Student: The target is the biofilm growth-associated repressor.

Target sequence: MSSAPEVEIPSVDAMRRNSAQAGALLKTLGNPDRLLILCQINRGEICVGDLEASTGIGQPTLSQQLTVLRAQGLVKTRRGGKRMYYSLASPAASAVLLTLYQIYCHGGNDPPPGE

Starting minibinder: NAAALEAAAPEEMTPEEEQEFKEYRETLAEILREPREERLRDLKYYRNYIKMDLEVEPFSRKLRRKLRALVEEIEREIAEVEAQ

Computed backbone of the complex, before any changes:
């Protein structure tokens, strides 16, 4: 089902906004600590204590990185009793993380949690 | 940023924010019932979590003041445990 031919192409302003959004995402992902954190969160919902244990990133660095990720909309939180749980909130980030995993982790890929 | 969020925020808490603050306090109460080592660890995690909320959430000014006070209470609890 094709849309109207001429209006399918985004305006220059729309393309500029799209590239700015993509650039911001890539800048956020371009930190090794944040990339490790996101890879662990991508495996499934996780609390900060388990995230510290699995990544080896201690405090205060872990909390600082999680604040950046949350402010950029890449992760969200859920209160579960005395623990705060983190999960991915960005389909774009999930898609990029999957691509990076496929490129760097040949043949031994762990499946995403819930799939 | 946090300063811009606070400048634009309403003064009063909504009923939803009243319930949220109750949950913040209930979480602290649960942590305080833990054995010492777990309690100290979880107090530090929770303090950092609330500071994150203060940085990113568009809370009312009243809720911000209450949460800042809660962070101070948690800091005192941490100091007490570390002094033992």
């Amino acid at each position: 089902m094709s849309s109207a031919p001429e209006v399918e192409i985004p305006s220059v302003d729309a393309m500029r906004r799209n590239s700015a959004q993509a650039g911001a995402l890539l800048k956020t992902l371009g930190n090794p600590d944040r990339l490790l954190i996101l890879c662990q969160i991508n495996r499934g919902e996780i609390c900060v204590g388990d995230l510290e244990a699995s990544t080896g990133i201690g405090q205060p660095t872990l909390s600082q990185q999680l604040t950046v990720l949350r402010a950029q909309g890449l992760v969200k939180t859920r209160r579960g009793g005395k623990r705060m749980y983190y999960s991915l909130a960005s389909p774009a980030a999930s898609a990029v993380l999957l691509t990076l995993y496929q490129i760097y982790c040949h043949g031994g890929n762990d499946p995403p949690p819930g799939e | 940023n946090a300063a811009a969020l606070e400048a634009a925020a309403p003064e009063e808490m909504t009923p939803e924010e009243e319930q949220e603050f109750k949950e913040y306090r209930e979480t602290l109460a649960e942590i305080l019932r833990e054995p010492r080592e777990e309690r100290l660890r979880d107090l530090k995690y929770y303090r950092n979590y609330i500071k994150m909320d203060l940085e990113v959430e568009p809370f009312s000014r009243k809720l911000r003041r209450k949460l800042r006070a809660l962070v101070e209470e948690i800091e005192r609890e941490i100091a007490e445990v570390e002094a033992q």

All structures and shifts in binding here are predicted, not measured.

The first trial changes binder aspartate 42 to asparagine and methionine 52 to leucine, both in helix 3. Asp42 forms a salt bridge with target Arg83, and Met52 rests against target Leu66, Thr67, Arg70 and Tyr86. Is the variant a poorer binder than the start?

Tutor: Yes, it is predicted to be far poorer, so the start remains the running best. No reliable bound arrangement emerges, and neither change can be blamed alone.

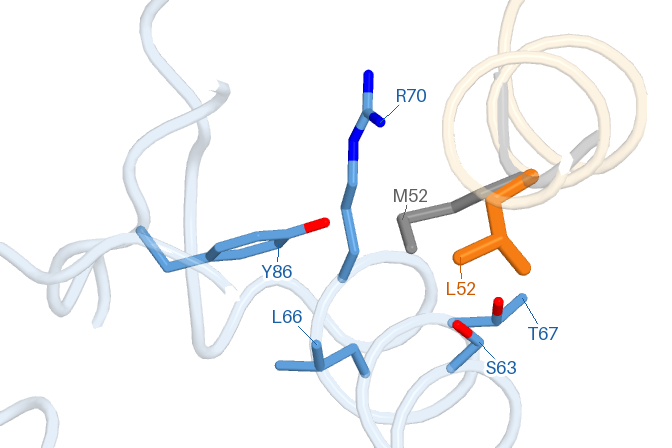
Methionine 52 to leucine, overlaid on the earlier pose, with the old side chain gray, the new one orange, and target Ser63, Leu66, Thr67, Arg70 and Tyr86 blue. The close-ups each come from a single predicted structure, whose polar contacts are dashed; the text goes by what most predictions agree on, which may be fewer bonds.

Student: Binder Tyr24, in helix 2, grazes target Arg79. Weaker or stronger with tyrosine 24 to methionine?

Tutor: Neither, as modelled, so it is not kept. Methionine also grazes Arg79. Binder Glu20 and Glu23 gain salt bridges to that arginine, perhaps offsetting bonds lost by binder Asp42 and Tyr46.

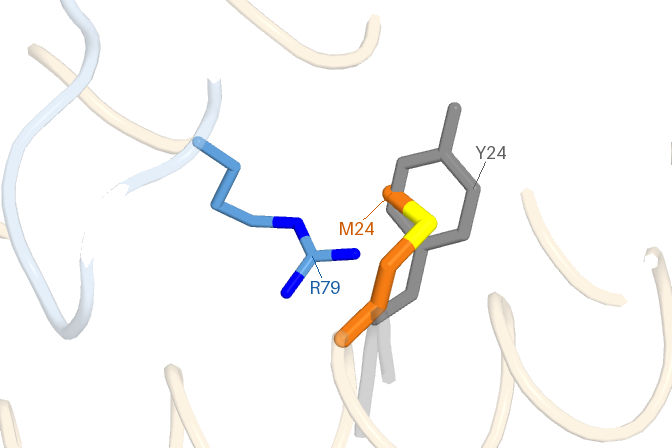
Tyrosine 24 to methionine, with target Arg79.

Student: Binder Asp53, in helix 3, pairs with target Arg70. Is aspartate 53 to glutamate a gain, a loss or neutral?

Tutor: A predicted gain, and the new running best. The salt bridge survives, and the longer side chain may let the helices settle differently. Binder Glu23 and Tyr49 gain contacts with target Arg79, and binder Ile31 with target Lys82, although hydrogen bonds to target Thr77 and Arg79 disappear.

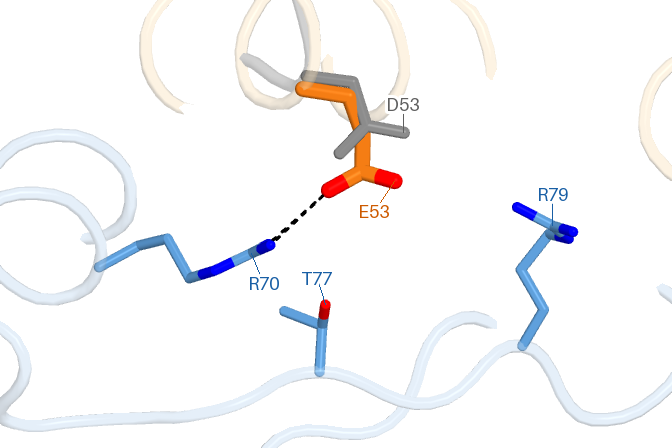
Aspartate 53 to glutamate, with target Arg70, Thr77 and Arg79.

Student: How would tyrosine 24 to methionine plus tyrosine 45 to glutamate change the interaction? Binder Tyr24 now leans on target Arg79, while binder Tyr45, in helix 3, covers target Val48 and Gly49 and hydrogen-bonds to target Glu52.

Tutor: They are predicted to weaken it, and both are dropped. Met24 only brushes Arg79, and Glu45 only brushes Val48. Losing the ring's cover and putting an acid near target Glu52 may explain it, though that change is not tested alone.

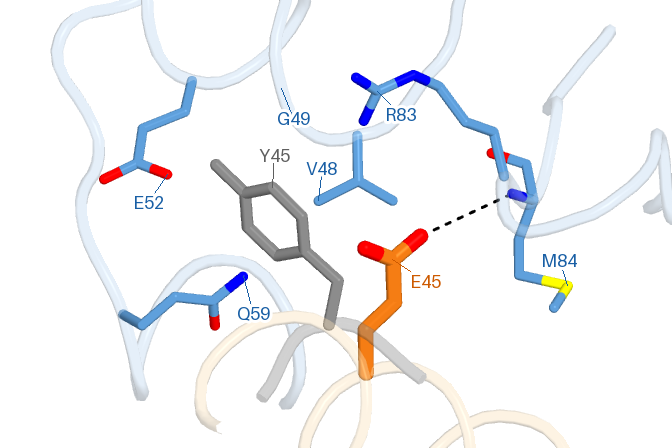
Tyrosine 45 to glutamate, with target residues including Val48, Gly49 and Glu52.

Student: Binder Tyr49, in helix 3, lies against target Thr77, Arg79 and Met84. Could tyrosine 49 to aspartate boost binding?

Tutor: Yes, predicted binding improves, and this becomes the running best. Asp49 keeps only the Met84 contact, but binder Met52 now reaches Met84 too, and binder Thr27 and Asp42 engage target Lys82, while some other contacts go. A small acid may suit this positively charged neighbourhood better than a bulky ring.

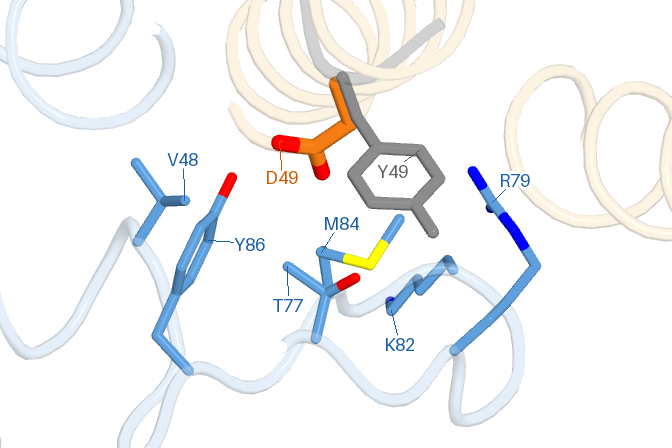
Tyrosine 49 to aspartate, with target residues including Thr77, Arg79, Lys82 and Met84.

Student: What would you expect from lysine 51 to arginine? This helix 3 binder residue has no lasting contact with the target.

Tutor: Expect roughly unchanged binding, so lysine stays. Arginine carries the same charge and finds no partner either.

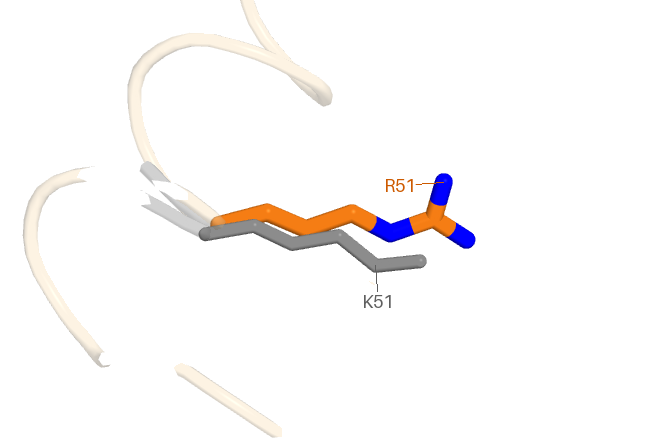
Lysine 51 to arginine, with no target residue near enough to draw.

Student: Binder Tyr46, in helix 3, skims target Arg79 and Lys82. Does tyrosine 46 to phenylalanine make a poorer binder?

Tutor: No, an equivalent one by prediction, and it is not kept. Phenylalanine makes no persistent contact, suggesting that the hydroxyl adds little at this stage.

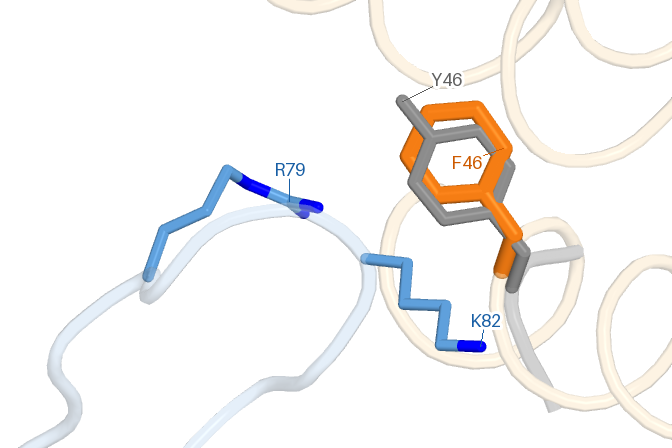
Tyrosine 46 to phenylalanine, with target Arg79 and Lys82.

Student: Weaker or stronger with glutamate 34 to aspartate and leucine 70 to isoleucine? Glu34, in a binder loop, pairs with target Lys82, while binder Leu70, in helix 4, has no regular target partner.

Tutor: Stronger, as computed, and both join the running best. Asp34 holds the salt bridge, and Ile70 stays out of contact. Binder Glu30 now meets Lys82, while binder Asp42 loses it and binder Met52 leaves target Tyr86. The shorter acid may adjust the fit around the lysine, but the credit cannot be divided.

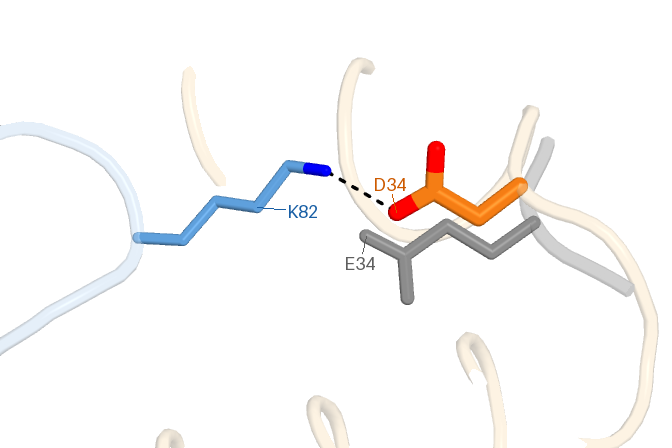
Glutamate 34 to aspartate, with target Lys82.

Student: Gain, loss or neutral for tyrosine 24 to methionine with arginine 33 to lysine? In binder helix 2, Tyr24 rests on target Arg79 and Arg33 makes no stable contact.

Tutor: Neutral in the prediction, so neither is kept. Met24 rests on Arg79 in turn, apparently an adequate substitute, and Lys33 remains unengaged.

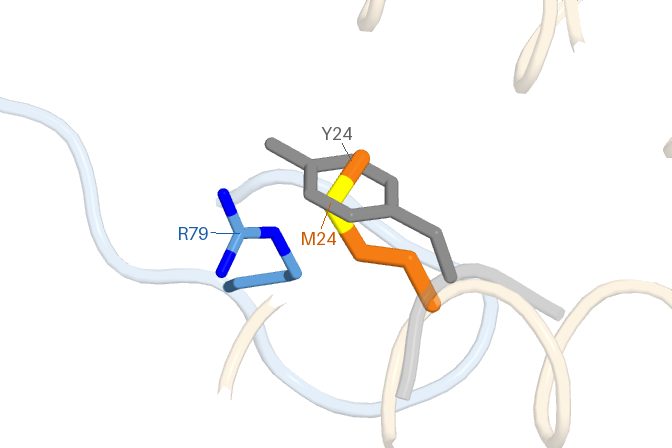
Tyrosine 24 to methionine, beside target Arg79.

Student: Binder Glu72, in helix 4, does not engage the target. How would glutamate 72 to alanine change the interaction?

Tutor: It is not expected to change it, and the running best stands. Alanine is also off the interface, which probably explains why.

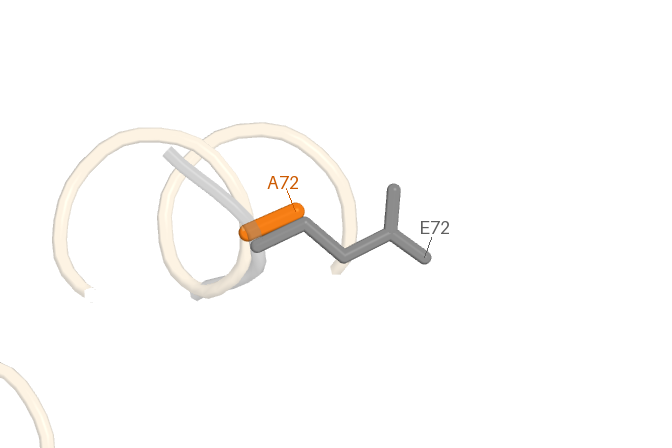
Glutamate 72 to alanine, with no target residue close enough to show.

Student: Could glutamate 23 to serine with glutamate 57 to phenylalanine boost binding? Binder Glu23, in helix 2, now lacks a firm contact, and binder Glu57, in the loop after helix 3, pairs with target Arg70.

Tutor: No, predicted binding falls sharply, and both are discarded. The variant cannot be placed on the target with confidence. Phenylalanine cannot form the salt bridge, a plausible cause, though the serine may contribute.

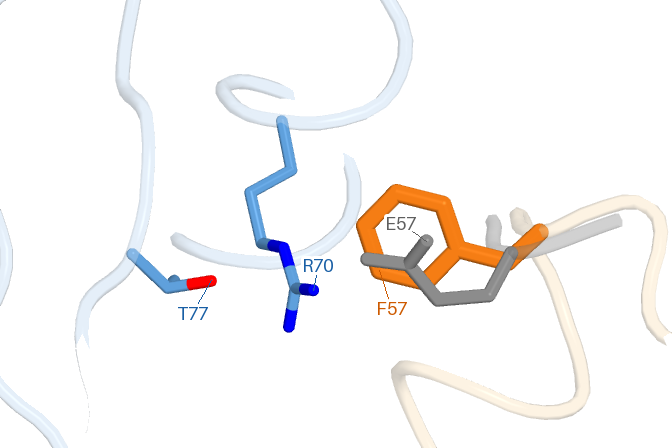
Glutamate 57 to phenylalanine, with target Arg70 and Thr77.

Student: What would you expect from arginine 41 to glutamate with glutamate 57 to aspartate? Binder Arg41, in helix 3, sits near the like charge of target Arg83, and binder Glu57 bridges to target Arg70.

Tutor: Expect much weaker binding, so neither is kept. Glu41 finds no target partner, and Asp57 retains the bridge. With a repulsion removed and a pairing preserved, the contacts do not explain the loss.

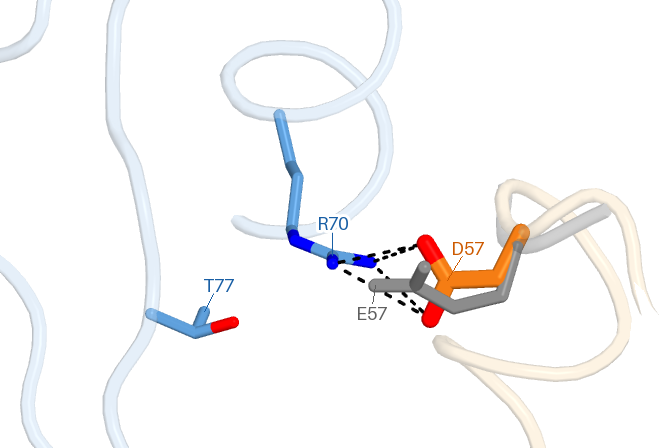
Glutamate 57 to aspartate, with target Arg70 and Thr77.

Student: Binder Asp42 now just brushes target Lys82. Does aspartate 42 to asparagine alone make a poorer binder than the running best?

Tutor: No, it is modelled as equivalent and is not adopted. Asn42 hydrogen-bonds to target Arg83. This points toward the leucine at binder position 52 as the trouble in the first trial, although the surrounding design has since changed.

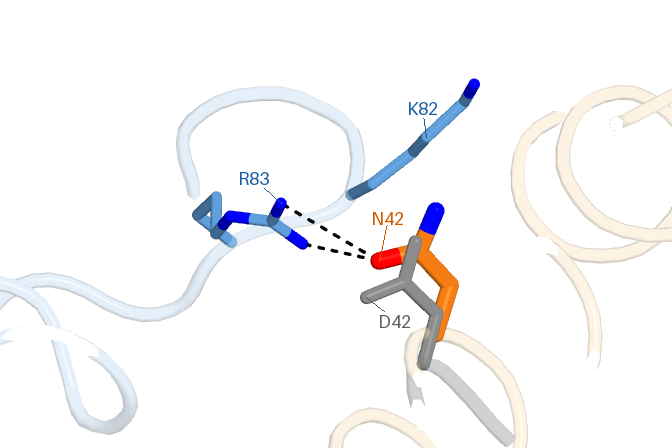
Aspartate 42 to asparagine, with target Lys82 and Arg83.

Student: Binder Tyr24 still lies against target Arg79. Weaker or stronger with tyrosine 24 to methionine by itself?

Tutor: Neither, by prediction, so tyrosine stays. Methionine makes the same contact, which suggests that an aromatic ring is unnecessary here.

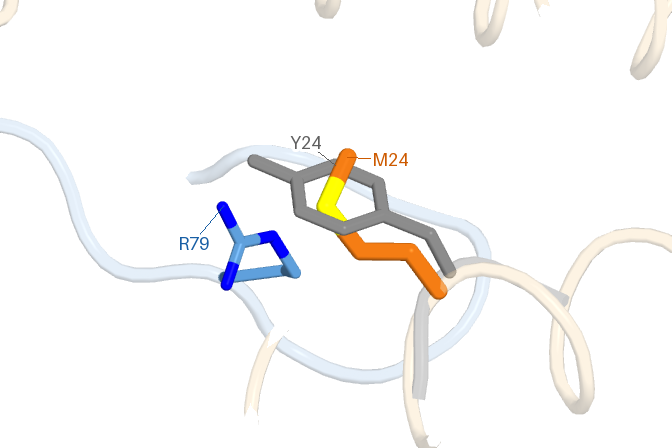
Tyrosine 24 to methionine, near target Arg79.

Student: Binder Glu23 has no settled target partner. Is glutamate 23 to aspartate a gain, a loss or neutral?

Tutor: Computed as neutral, and not carried forward. The shorter acid keeps the charge and also lacks a partner, so the target probably sees little difference.

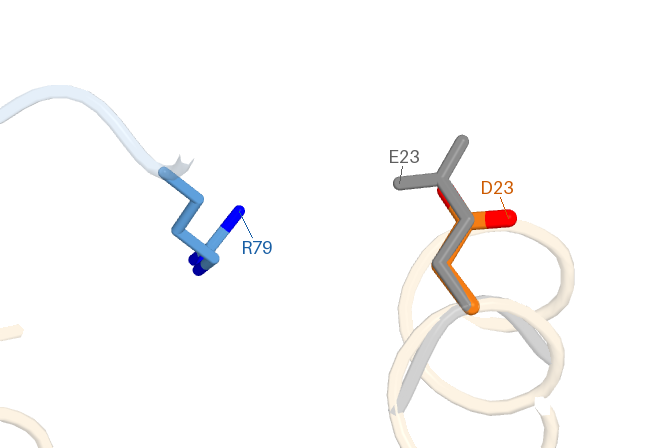
Glutamate 23 to aspartate, with target Arg79.

Student: Binder Val56, in helix 3, nestles against target Arg70 and Ala71. How would valine 56 to threonine change the interaction?

Tutor: It is predicted to weaken it greatly, so valine stays. Thr56 still touches Ala71 and hydrogen-bonds to Arg70, and binder Met52 and Glu57 even gain contacts. Threonine resembles valine in shape but swaps a methyl for a hydroxyl, so the cost of partly burying a polar group may outweigh the new bond.

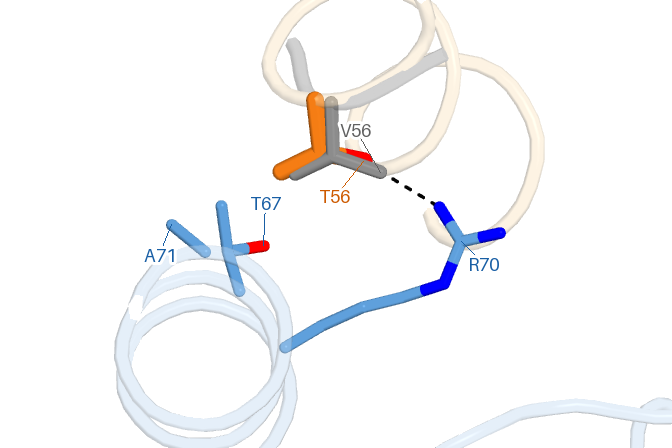
Valine 56 to threonine, with target Thr67, Arg70 and Ala71.

Student: Binder Met52 now sits against target Thr67, Arg70 and Met84. Could methionine 52 to glutamate boost binding?

Tutor: No, modelled binding drops steeply, and methionine is retained. The glutamate touches Thr67 and hydrogen-bonds to target Tyr86, but loses the packing against Arg70 and Met84. This patch probably prefers a flexible, nonpolar side chain to a charge that must shed water.

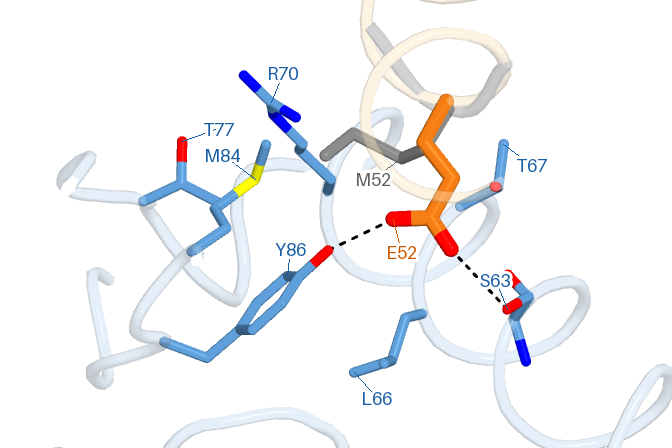
Methionine 52 to glutamate, with target residues including Thr67, Arg70, Met84 and Tyr86.

Student: Binder Glu38, in helix 3, forms a salt bridge with target Lys82. What would you expect from glutamate 38 to aspartate?

Tutor: Expect about the same binding, leaving the running best in place. Asp38 loses the bridge, but binder Glu30 and Asp34 also pair with that lysine in the running best and may make it dispensable.

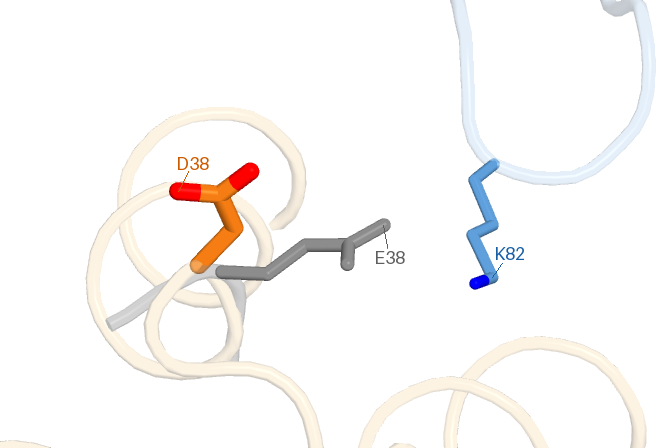
Glutamate 38 to aspartate, with target Lys82.

Student: Which design is best overall?

Tutor: The one carrying aspartate 53 to glutamate, tyrosine 49 to aspartate, glutamate 34 to aspartate and leucine 70 to isoleucine. It is predicted to bind far better than the start, with a confidently modelled interface.

Final sequence: NAAALEAAAPEEMTPEEEQEFKEYRETLAEILRDPREERLRDLKYYRNDIKMELEVEPFSRKLRRKLRAIVEEIEREIAEVEAQ

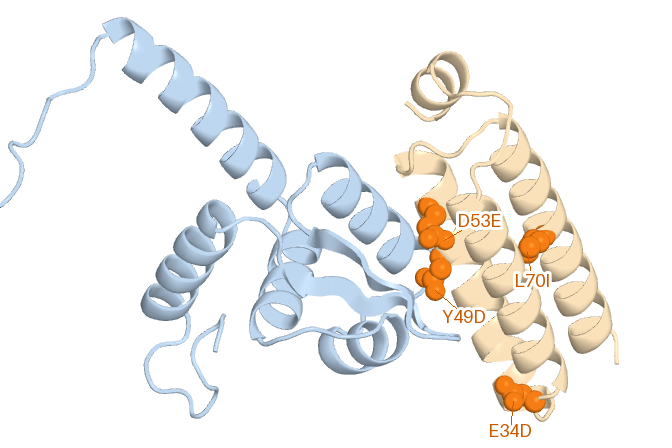
The final complex, with the target pale blue, the binder pale orange and side chains that differ from the start as orange spheres.

Student: What does this target want from a binder?

Tutor: The predictions favor nonpolar packing from binder helix 3: Met52 against target Thr67, Arg70 and Met84, and Val56 against target Arg70 and Ala71. Binder Tyr45 probably belongs with them, covering target Val48 and Gly49.

Around these, they favor acids facing the target's positive charges. In the final design, binder Glu57 pairs with target Arg70, binder Glu20 and Glu53 with target Arg79, and binder Glu30, Asp34 and Glu38 with target Lys82. Glutamate is preferred to aspartate at binder position 53, and aspartate to tyrosine at 49. Binder positions 24, 46, 51 and 72 tolerate the replacements tried.

The predictions argue against glutamate at binder position 52 and threonine at 56, even though each adds a hydrogen bond. Leucine at 52, glutamate at 45 and replacing Glu57 also look risky, as do serine at 23 and glutamate at 41, though that evidence comes only from paired changes.